Student: How can a nanobody cover the greasy side chains on a helical surface without stranding the polar groups between them? That is the problem posed by our target, the LXG domain of a WXG superfamily protein from Butyrivibrio.

The target is: MISNELKGELQNEIKILYQNYEQEAIKAYMPLIKALTNAVLPYTATGGKEIQNIIQGIQNGVEAYKHTDIIGMADALATALININERQWKV

The starting binder is: EVQLVESGGGLVQTGDSLRLSCAASGSNLRILAMAWFRQAPGKQRELVARVSDDDSTLYADFAKVRFTISRDTAKQTVYLQMSSLRPEDTAVYYCAVIINFKLYWGQGTQVTVSS

A model of the two together, with the target as the first chain:
């Protein structure tokens, strides 16, 4: 299950990226992507559309980060967060 | 090309121990996490344990006491030490590795625990 703490971190990072606090957002981005990747790993075996979309969001965010595409970085996390909120995290 | 090589499965008796190994081929891989999953007949594949690149671990409840995940960074290898094996541990065990934020699966190794 994705923790409420991680969801809050995603929301805050998305906000900072859109609000032009660039240096802080860039420093926090890859640690957050890594945390999200580790949190999603347990659910990858049972897969589903939401999990596939979260994984794609992670990959899109990594690519945006490589190019310092701040809007792309924010969009990738927002897409992932939407799918986190839509998935039913039951066993 | 990344390849995962699993080994260490087999047929054992209740109470025995086994050590599973999974090595990732390739040089200079940026491995973020290594994990073991298992799939028993008629059941969904489930996490057994995961170790991250900072050595933090996560175990499924059934594994916390009897199983230990570890890794050897130099060999790019993850291990699962299984102790006090029971018939309900019978499953195909799969290695999973996250490299460059992509998930790779091994072919699986059979562990069969007889009573």
């Amino acid at each position: 299950m994705i923790s409420n703490e991680l969801k809050g971190e995603l929301q805050n990072e998305i906000k900072i990226l859109y609000q032009n606090y660039e240096q802080e957002a860039i420093k926090a981005y890859m640690p957050l992507i890594k945390a999200l990747t580790n949190a999603v790993l347990p659910y990858t075996a049972t897969g589903g559309k939401e999990i596939q979309n979260i994984i794609q969001g992670i990959q899109n965010g990594v690519e945006a980060y490589k190019h310092t595409d701040i809007i792309g970085m924010a969009d990738a996390l927002a897409t992932a967060l939407i799918n986190i909120n839509e998935r039913q995290w039951k066993v | 090309e990344v390849q995962l090589v699993e080994s260490g499965g087999g047929l054992v008796q209740t109470g025995d121990s086994l050590r599973l190994s999974c090595a990732a081929s390739g040089s200079n891989l940026r491995i973020l996490a290594m994990a073991w999953f298992r799939q028993a007949p008629g059941k969904q594949r489930e996490l057994v344990a995961r170790v991250s690149d900072d050595d933090s671990t996560l175990y499924a409840d059934f594994a916390k006491v009897r199983f230990t995940i570890s890794r050897d960074t130099a060999k790019q290898t993850v291990y699962l030490q299984m102790s006090s094996l029971r018939p309900e541990d019978t499953a195909v065990y799969y290695c999973a590795v996250i490299i460059n934020f992509k998930l790779y699966w091994g072919q699986g190794t059979q562990v069969t625990v007889s009573s």

Tutor: Nothing here has been made or assayed; structures and outcomes alike are predictions. Numbering is sequential, not by an antibody scheme. Each step modifies the current lead, and its substitutions carry forward only if it improves on that design.

Student: Binder S52 hydrogen-bonds to target N38. In CDR3, F101 rests against target M30, I33, K34, T37, I58 and V62, and L103 against target T44. Suppose we introduce S52→F + F101→D + L103→F. What happens to binding?

Tutor: It would probably weaken greatly, and no reliable pose emerges. A carboxylate in that largely nonpolar patch is a plausible cause, though the other substitutions may contribute.

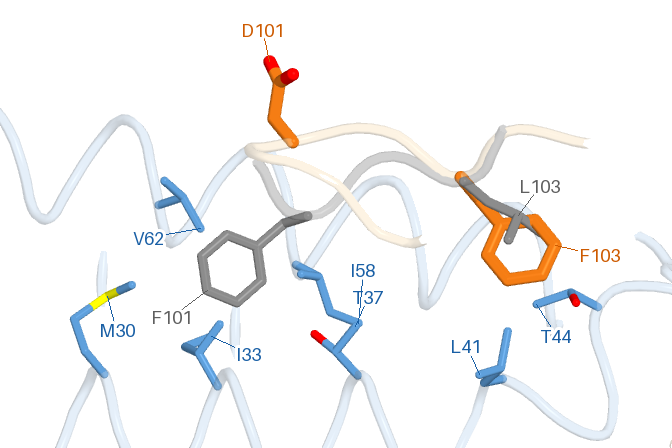
F101→D and L103→F on the earlier pose near target M30, I33, T44 and V62, with old side chains gray, new ones orange and target residues blue. Here and below, any dashes link polar atoms that lie close in one sampled model; the discussion ignores those that don't recur across predictions.

Student: Binder R30 has no steady contact, and K102 grazes target Q59. If R30→E + K102→H were the only difference, would binding stay the same?

Tutor: Yes, about the same is predicted, so the starting design stays. Binder E30 finds no steady partner either, and H102 still just grazes target Q59.

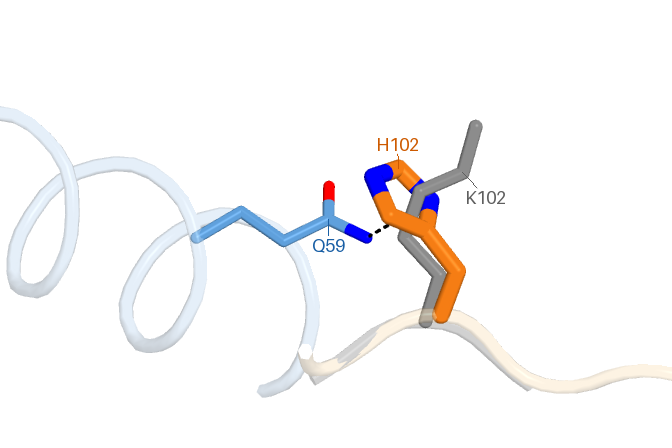
K102→H beside target Q59.

Student: Binder A33 brushes target N38 and L41, D55 has no stable contact, and I98 leans on target T37 and L41. How is binding affected by A33→L + D55→G + I98→V?

Tutor: Very negatively, by prediction, with no dependable pose. Leucine may crowd the space alanine occupies, or glycine may loosen CDR2, but neither effect is isolated.

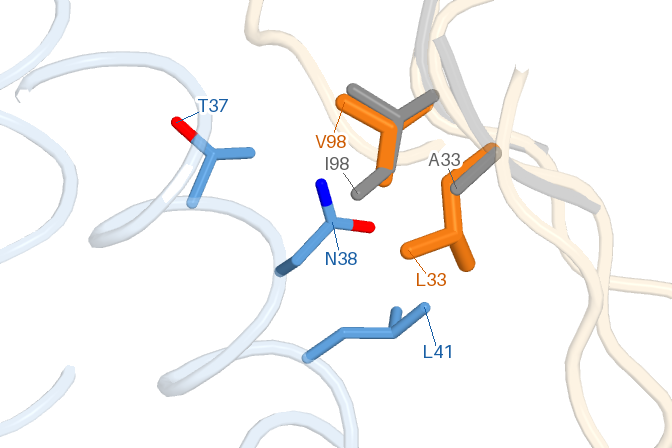
A33→L and I98→V on the earlier pose, near target T37, N38 and L41.

Student: In CDR1, L29 makes no lasting contact and L32 just reaches target N38. Suppose we make L29→V + L32→E?

Tutor: Binding would probably weaken, and the binder's placement becomes uncertain. Such sparse original contacts don't explain the loss.

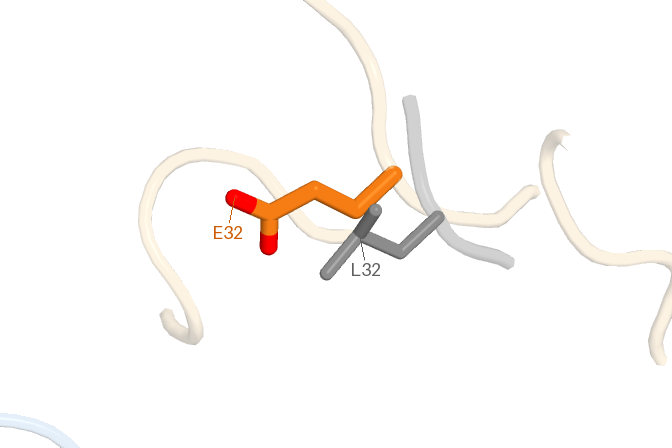
L32→E, with no target residue close enough to draw.

Student: Binder L32 still skims target N38, and F101 covers the target patch around M30 and V62. Would binding be unchanged with L32→I + F101→W?

Tutor: No, it is predicted to increase, making this the current lead. Binder I32 meets target K34 and T37, while W101 keeps the patch apart from I58. Binder A35, D53 and W105 gain packing against target L41, K34 and T44 respectively, though binder Q44 loses target T46 and S52 loses its hydrogen bond. The broader ring and differently branched chain may fit better, but the credit can't be divided.

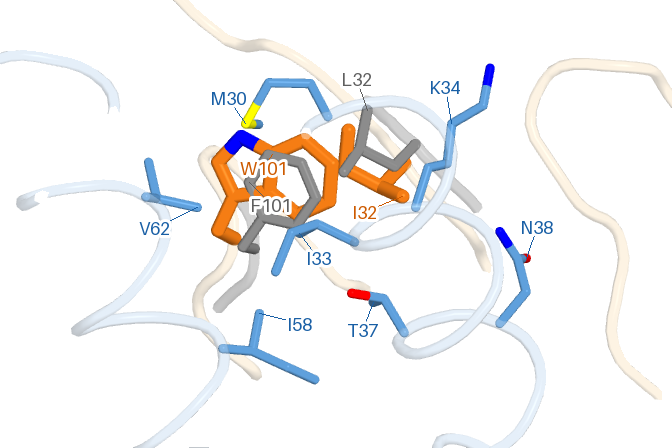
F101→W and L32→I among target M30, I33, K34, T37 and V62.

Student: Binder I32 now lies against target K34 and T37, with A33 lightly touching target N38 and L41. How does I32→F + A33→T affect binding?

Tutor: The prediction is a steep drop, without a trustworthy pose. Both side chains grow, so this stretch of CDR1 may have little spare room.

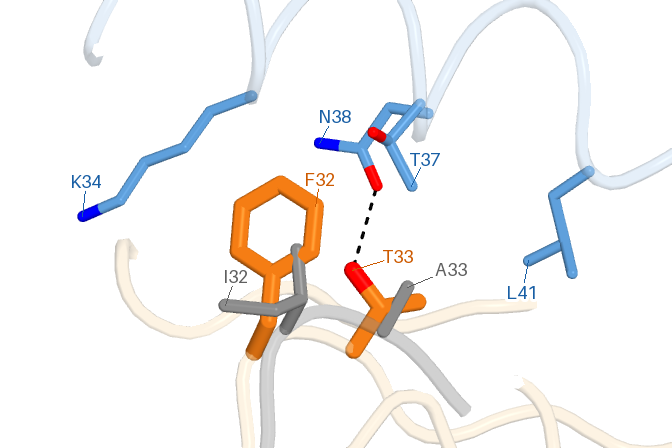
I32→F and A33→T near target K34, T37, N38 and L41.

Student: Binder M34 grazes target L41, while R50 presses on that leucine and hydrogen-bonds to the backbone of target N38. Binder W101 covers its patch. Suppose we introduce M34→I + R50→F + W101→Q?

Tutor: Binding would likely be far weaker, and no clear pose remains. Phenylalanine cannot supply arginine's hydrogen bond, and glutamine lacks tryptophan's broad nonpolar face. Either loss could matter.

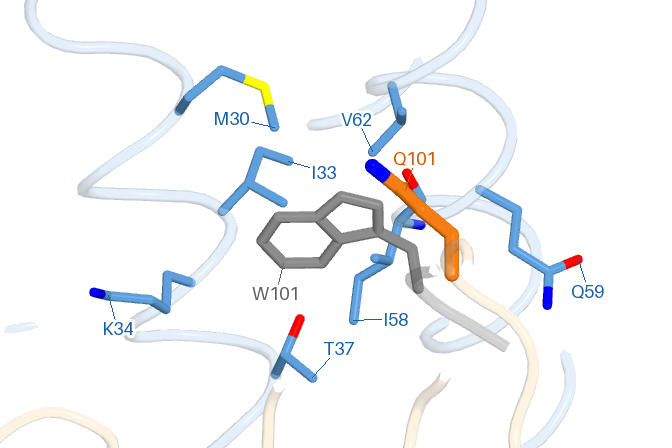
W101→Q on the earlier pose, near target M30, I33, K34, T37 and V62.

Student: Binder D53 forms a salt bridge with target K34, which W101 also touches. Would binding hold steady with D53→M + W101→Y?

Tutor: No, it is expected to fall sharply, with no settled pose. Methionine cannot pair with lysine's charge, and tyrosine is smaller than tryptophan. This doesn't tell us whether tyrosine alone would do.

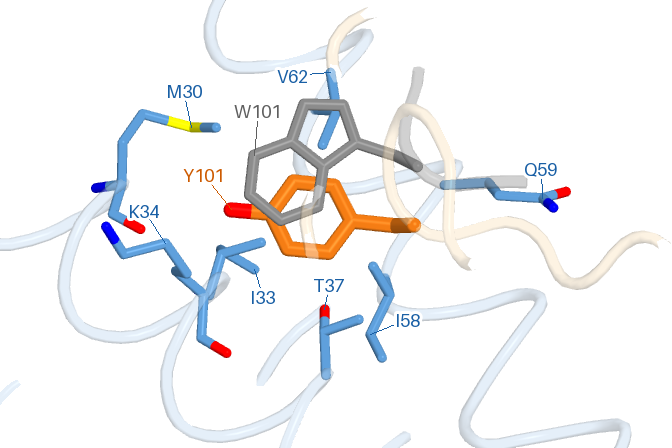
W101→Y on the earlier pose, near target M30, I33, K34, T37 and V62.

Student: Binder A33 and R50 both face target N38 and L41, and D53 pairs with target K34. How is binding affected by A33→S + R50→A + D53→N?

Tutor: Very negatively in the prediction, which can't place the binder reliably. Asparagine keeps aspartate's shape without its charge, and alanine lacks arginine's reach, so CDR2 probably loses its hold.

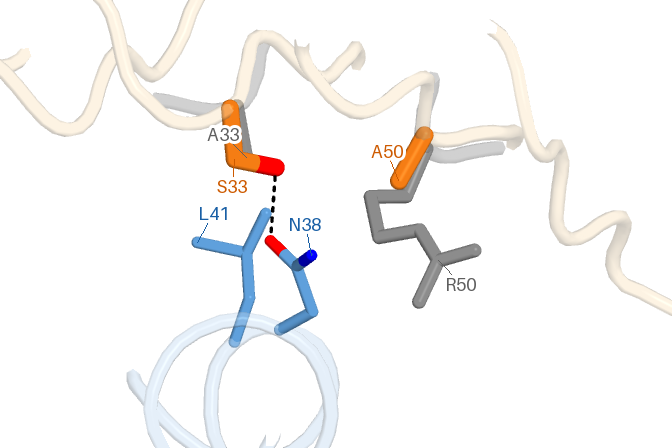
R50→A and A33→S beside target N38 and L41.

Student: In CDR3, I98 contacts target T37 and L41, and L103 contacts target T44. Suppose we try I98→Q + L103→S?

Tutor: Binding would probably weaken a great deal, with no convincing pose. Making both positions polar may remove too much hydrophobic cover from the helix.

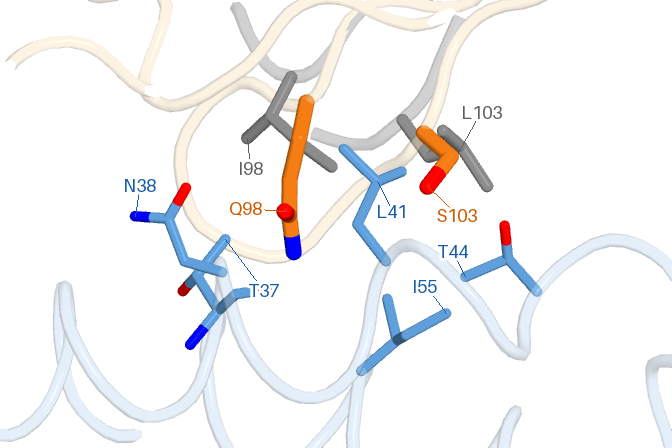
I98→Q and L103→S on the earlier pose, near target T37, L41 and T44.

Student: Those binder residues keep the same partners in the current lead, and R30 has no steady one. Would binding remain the same with R30→E + I98→V + L103→Q?

Tutor: No, predicted binding increases, and this becomes the current lead. Binder Q103 both packs against and hydrogen-bonds to target T44, V98 retains target T37, and E30 stays unengaged. Binder Q44 regains target T46, while L58 and W105 lose packing on target P42 and T44 respectively. Pairing an amide with threonine's hydroxyl plausibly helps, though it isn't isolated. Valine's presence here suggests its earlier partners, A33→L and D55→G, contribute to that step's loss.

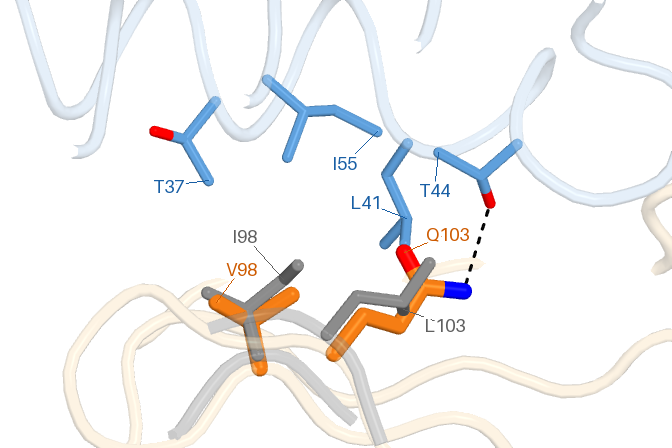
L103→Q and I98→V near target T37, L41 and T44.

Student: Binder A35 sits against target L41, and V98 against target T37. What does A35→E + V98→F do to binding?

Tutor: It is predicted to suffer badly. Binder F98 reaches target T37 and L41, and R50 gains target P42, but E35 only brushes target L41 and P42. Binder D53 and W105 lose packing against target K34 and A45 respectively. A charge beside leucine, or the bulky ring, may unseat the interface.

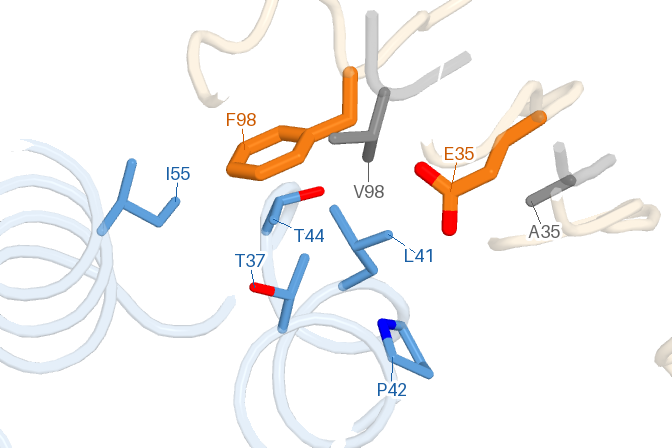
V98→F and A35→E near target T37, L41 and P42.

Student: In the current lead, I32 only skims target K34, T37 and N38, and S52 skims that asparagine too. Suppose we make I32→V + S52→I?

Tutor: Binding would likely drop steeply, leaving the pose unresolved. Those light contacts hardly explain it, although isoleucine may be too bulky in serine's place.

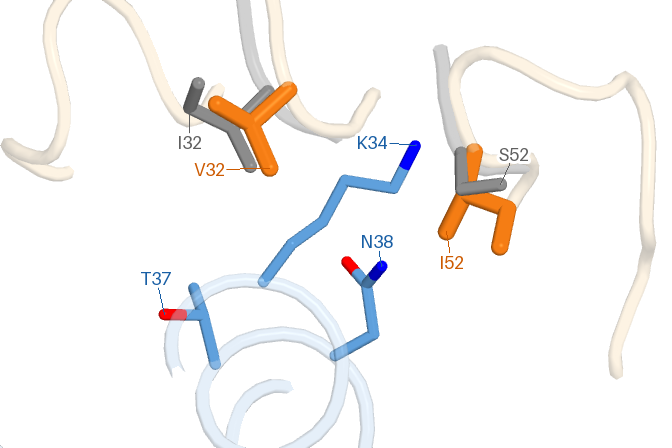
I32→V and S52→I near target K34, T37 and N38.

Student: Binder S52, D53 and V98 meet target N38, K34 and T37 respectively. Would binding stay level with S52→Y + D53→Y + V98→P?

Tutor: No, a large decrease is predicted, with no credible pose. Tyrosine cannot keep the salt bridge, the adjacent rings may crowd CDR2, and proline may distort CDR3.

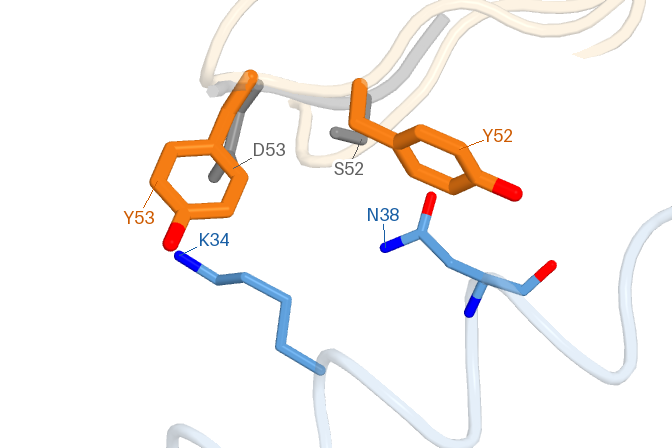
D53→Y and S52→Y on the earlier pose, beside target K34 and N38.

Student: With binder S52 still near target N38 and D53 bridging to target K34, how is binding affected by S52→V + D53→Y?

Tutor: Very negatively again, by prediction, and the pose is uncertain even without proline. Every replacement of binder D53 so far accompanies a large loss, which suggests its charge matters, though it never changes alone.

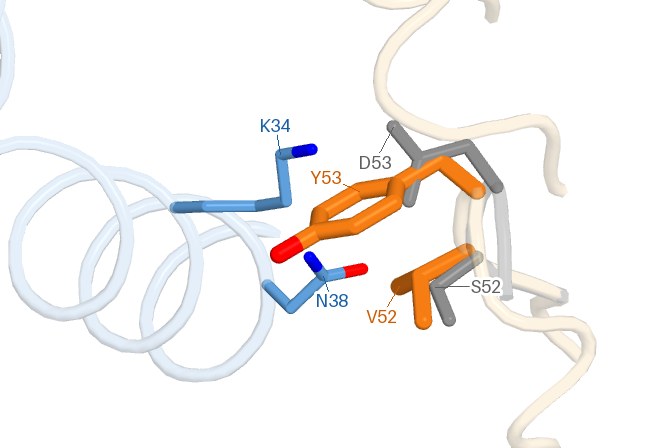
S52→V and D53→Y on the earlier pose, beside target K34 and N38.

Student: Binder L29 lacks a steady contact, and K102 just reaches target Q59. Suppose we introduce L29→M + K102→H?

Tutor: Binding would likely improve, so this becomes the current lead. Binder H102 packs against target Q59 and hydrogen-bonds to it, while M29 has no steady partner. Histidine shows no such gain earlier, alongside R30→E, so its new neighbors W101 and Q103 may help position it. Methionine could also contribute indirectly.

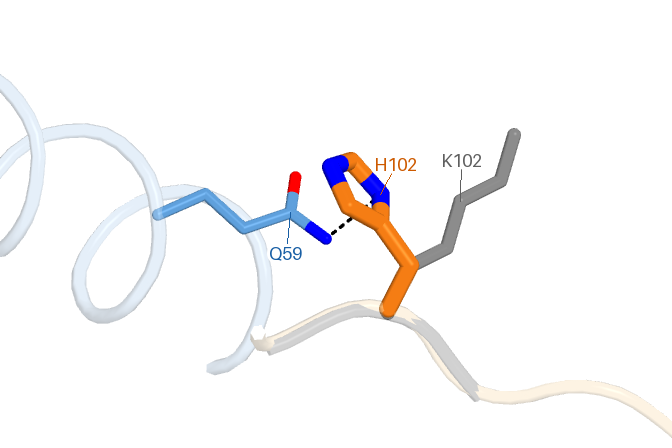
K102→H next to target Q59.

Student: Binder S52 grazes target N38, and V98 rests on target T37. If S52→T + V98→I were the only difference, would binding remain the same?

Tutor: No, it is expected to decrease. Binder T52 now packs against target N38, and I98 against target T37 and L41. The added contacts don't explain the decline, so touching more is no guarantee of improvement.

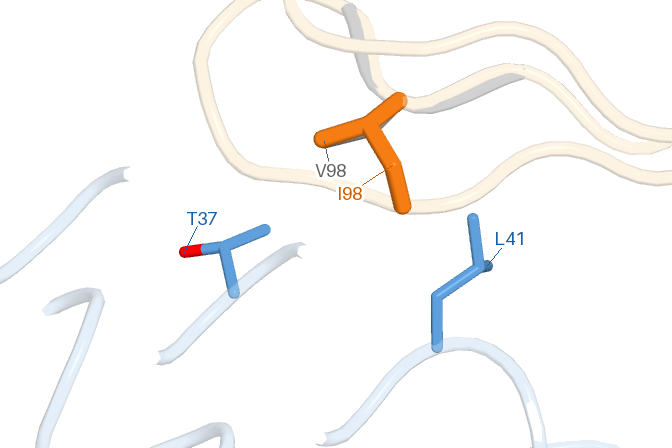
V98→I beside target T37 and L41.

Student: Which design comes out best overall?

Tutor: The one carrying L29→M + R30→E + L32→I + I98→V + F101→W + K102→H + L103→Q. It is predicted to bind far better than the start, with a confidently modelled interface.

Its sequence is: EVQLVESGGGLVQTGDSLRLSCAASGSNMEIIAMAWFRQAPGKQRELVARVSDDDSTLYADFAKVRFTISRDTAKQTVYLQMSSLRPEDTAVYYCAVVINWHQYWGQGTQVTVSS

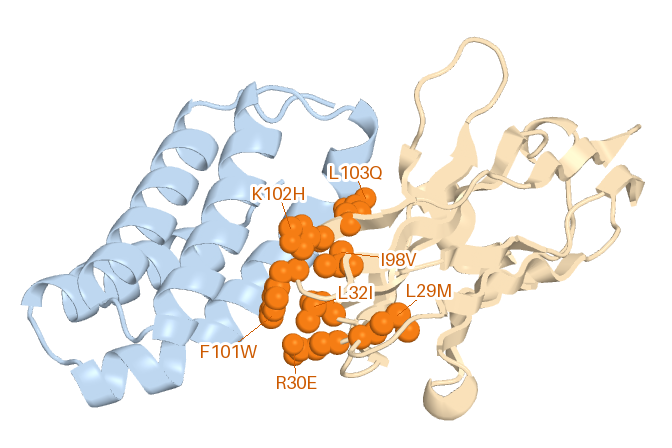
The final complex, with the target pale blue, the binder pale orange and side chains that differ from the start as orange spheres.

Student: So what does this target want from a binder?

Tutor: In CDR3, the predictions favor a large aromatic, W101, over target M30, I33, K34, T37 and V62, with a backbone hydrogen bond to target Q59. Beside it they favor polar partners, H102 for target Q59 and Q103 for target T44. Modest aliphatic side chains, binder I32 and V98, cover target T37.

In CDR2, they favor keeping acidic D53 for target K34, and the long R50 for target L41 and the backbone of N38. The binder's framework completes the interface, with F37, Q44, R45, L47 and W105 covering target L41, P42, A45 and T46.

They disfavor extra bulk at binder positions 33 and 52, a charge at 35, a ring at 98, and loss of the aromatic at 101. Because the substitutions come in groups, each preference remains an inference.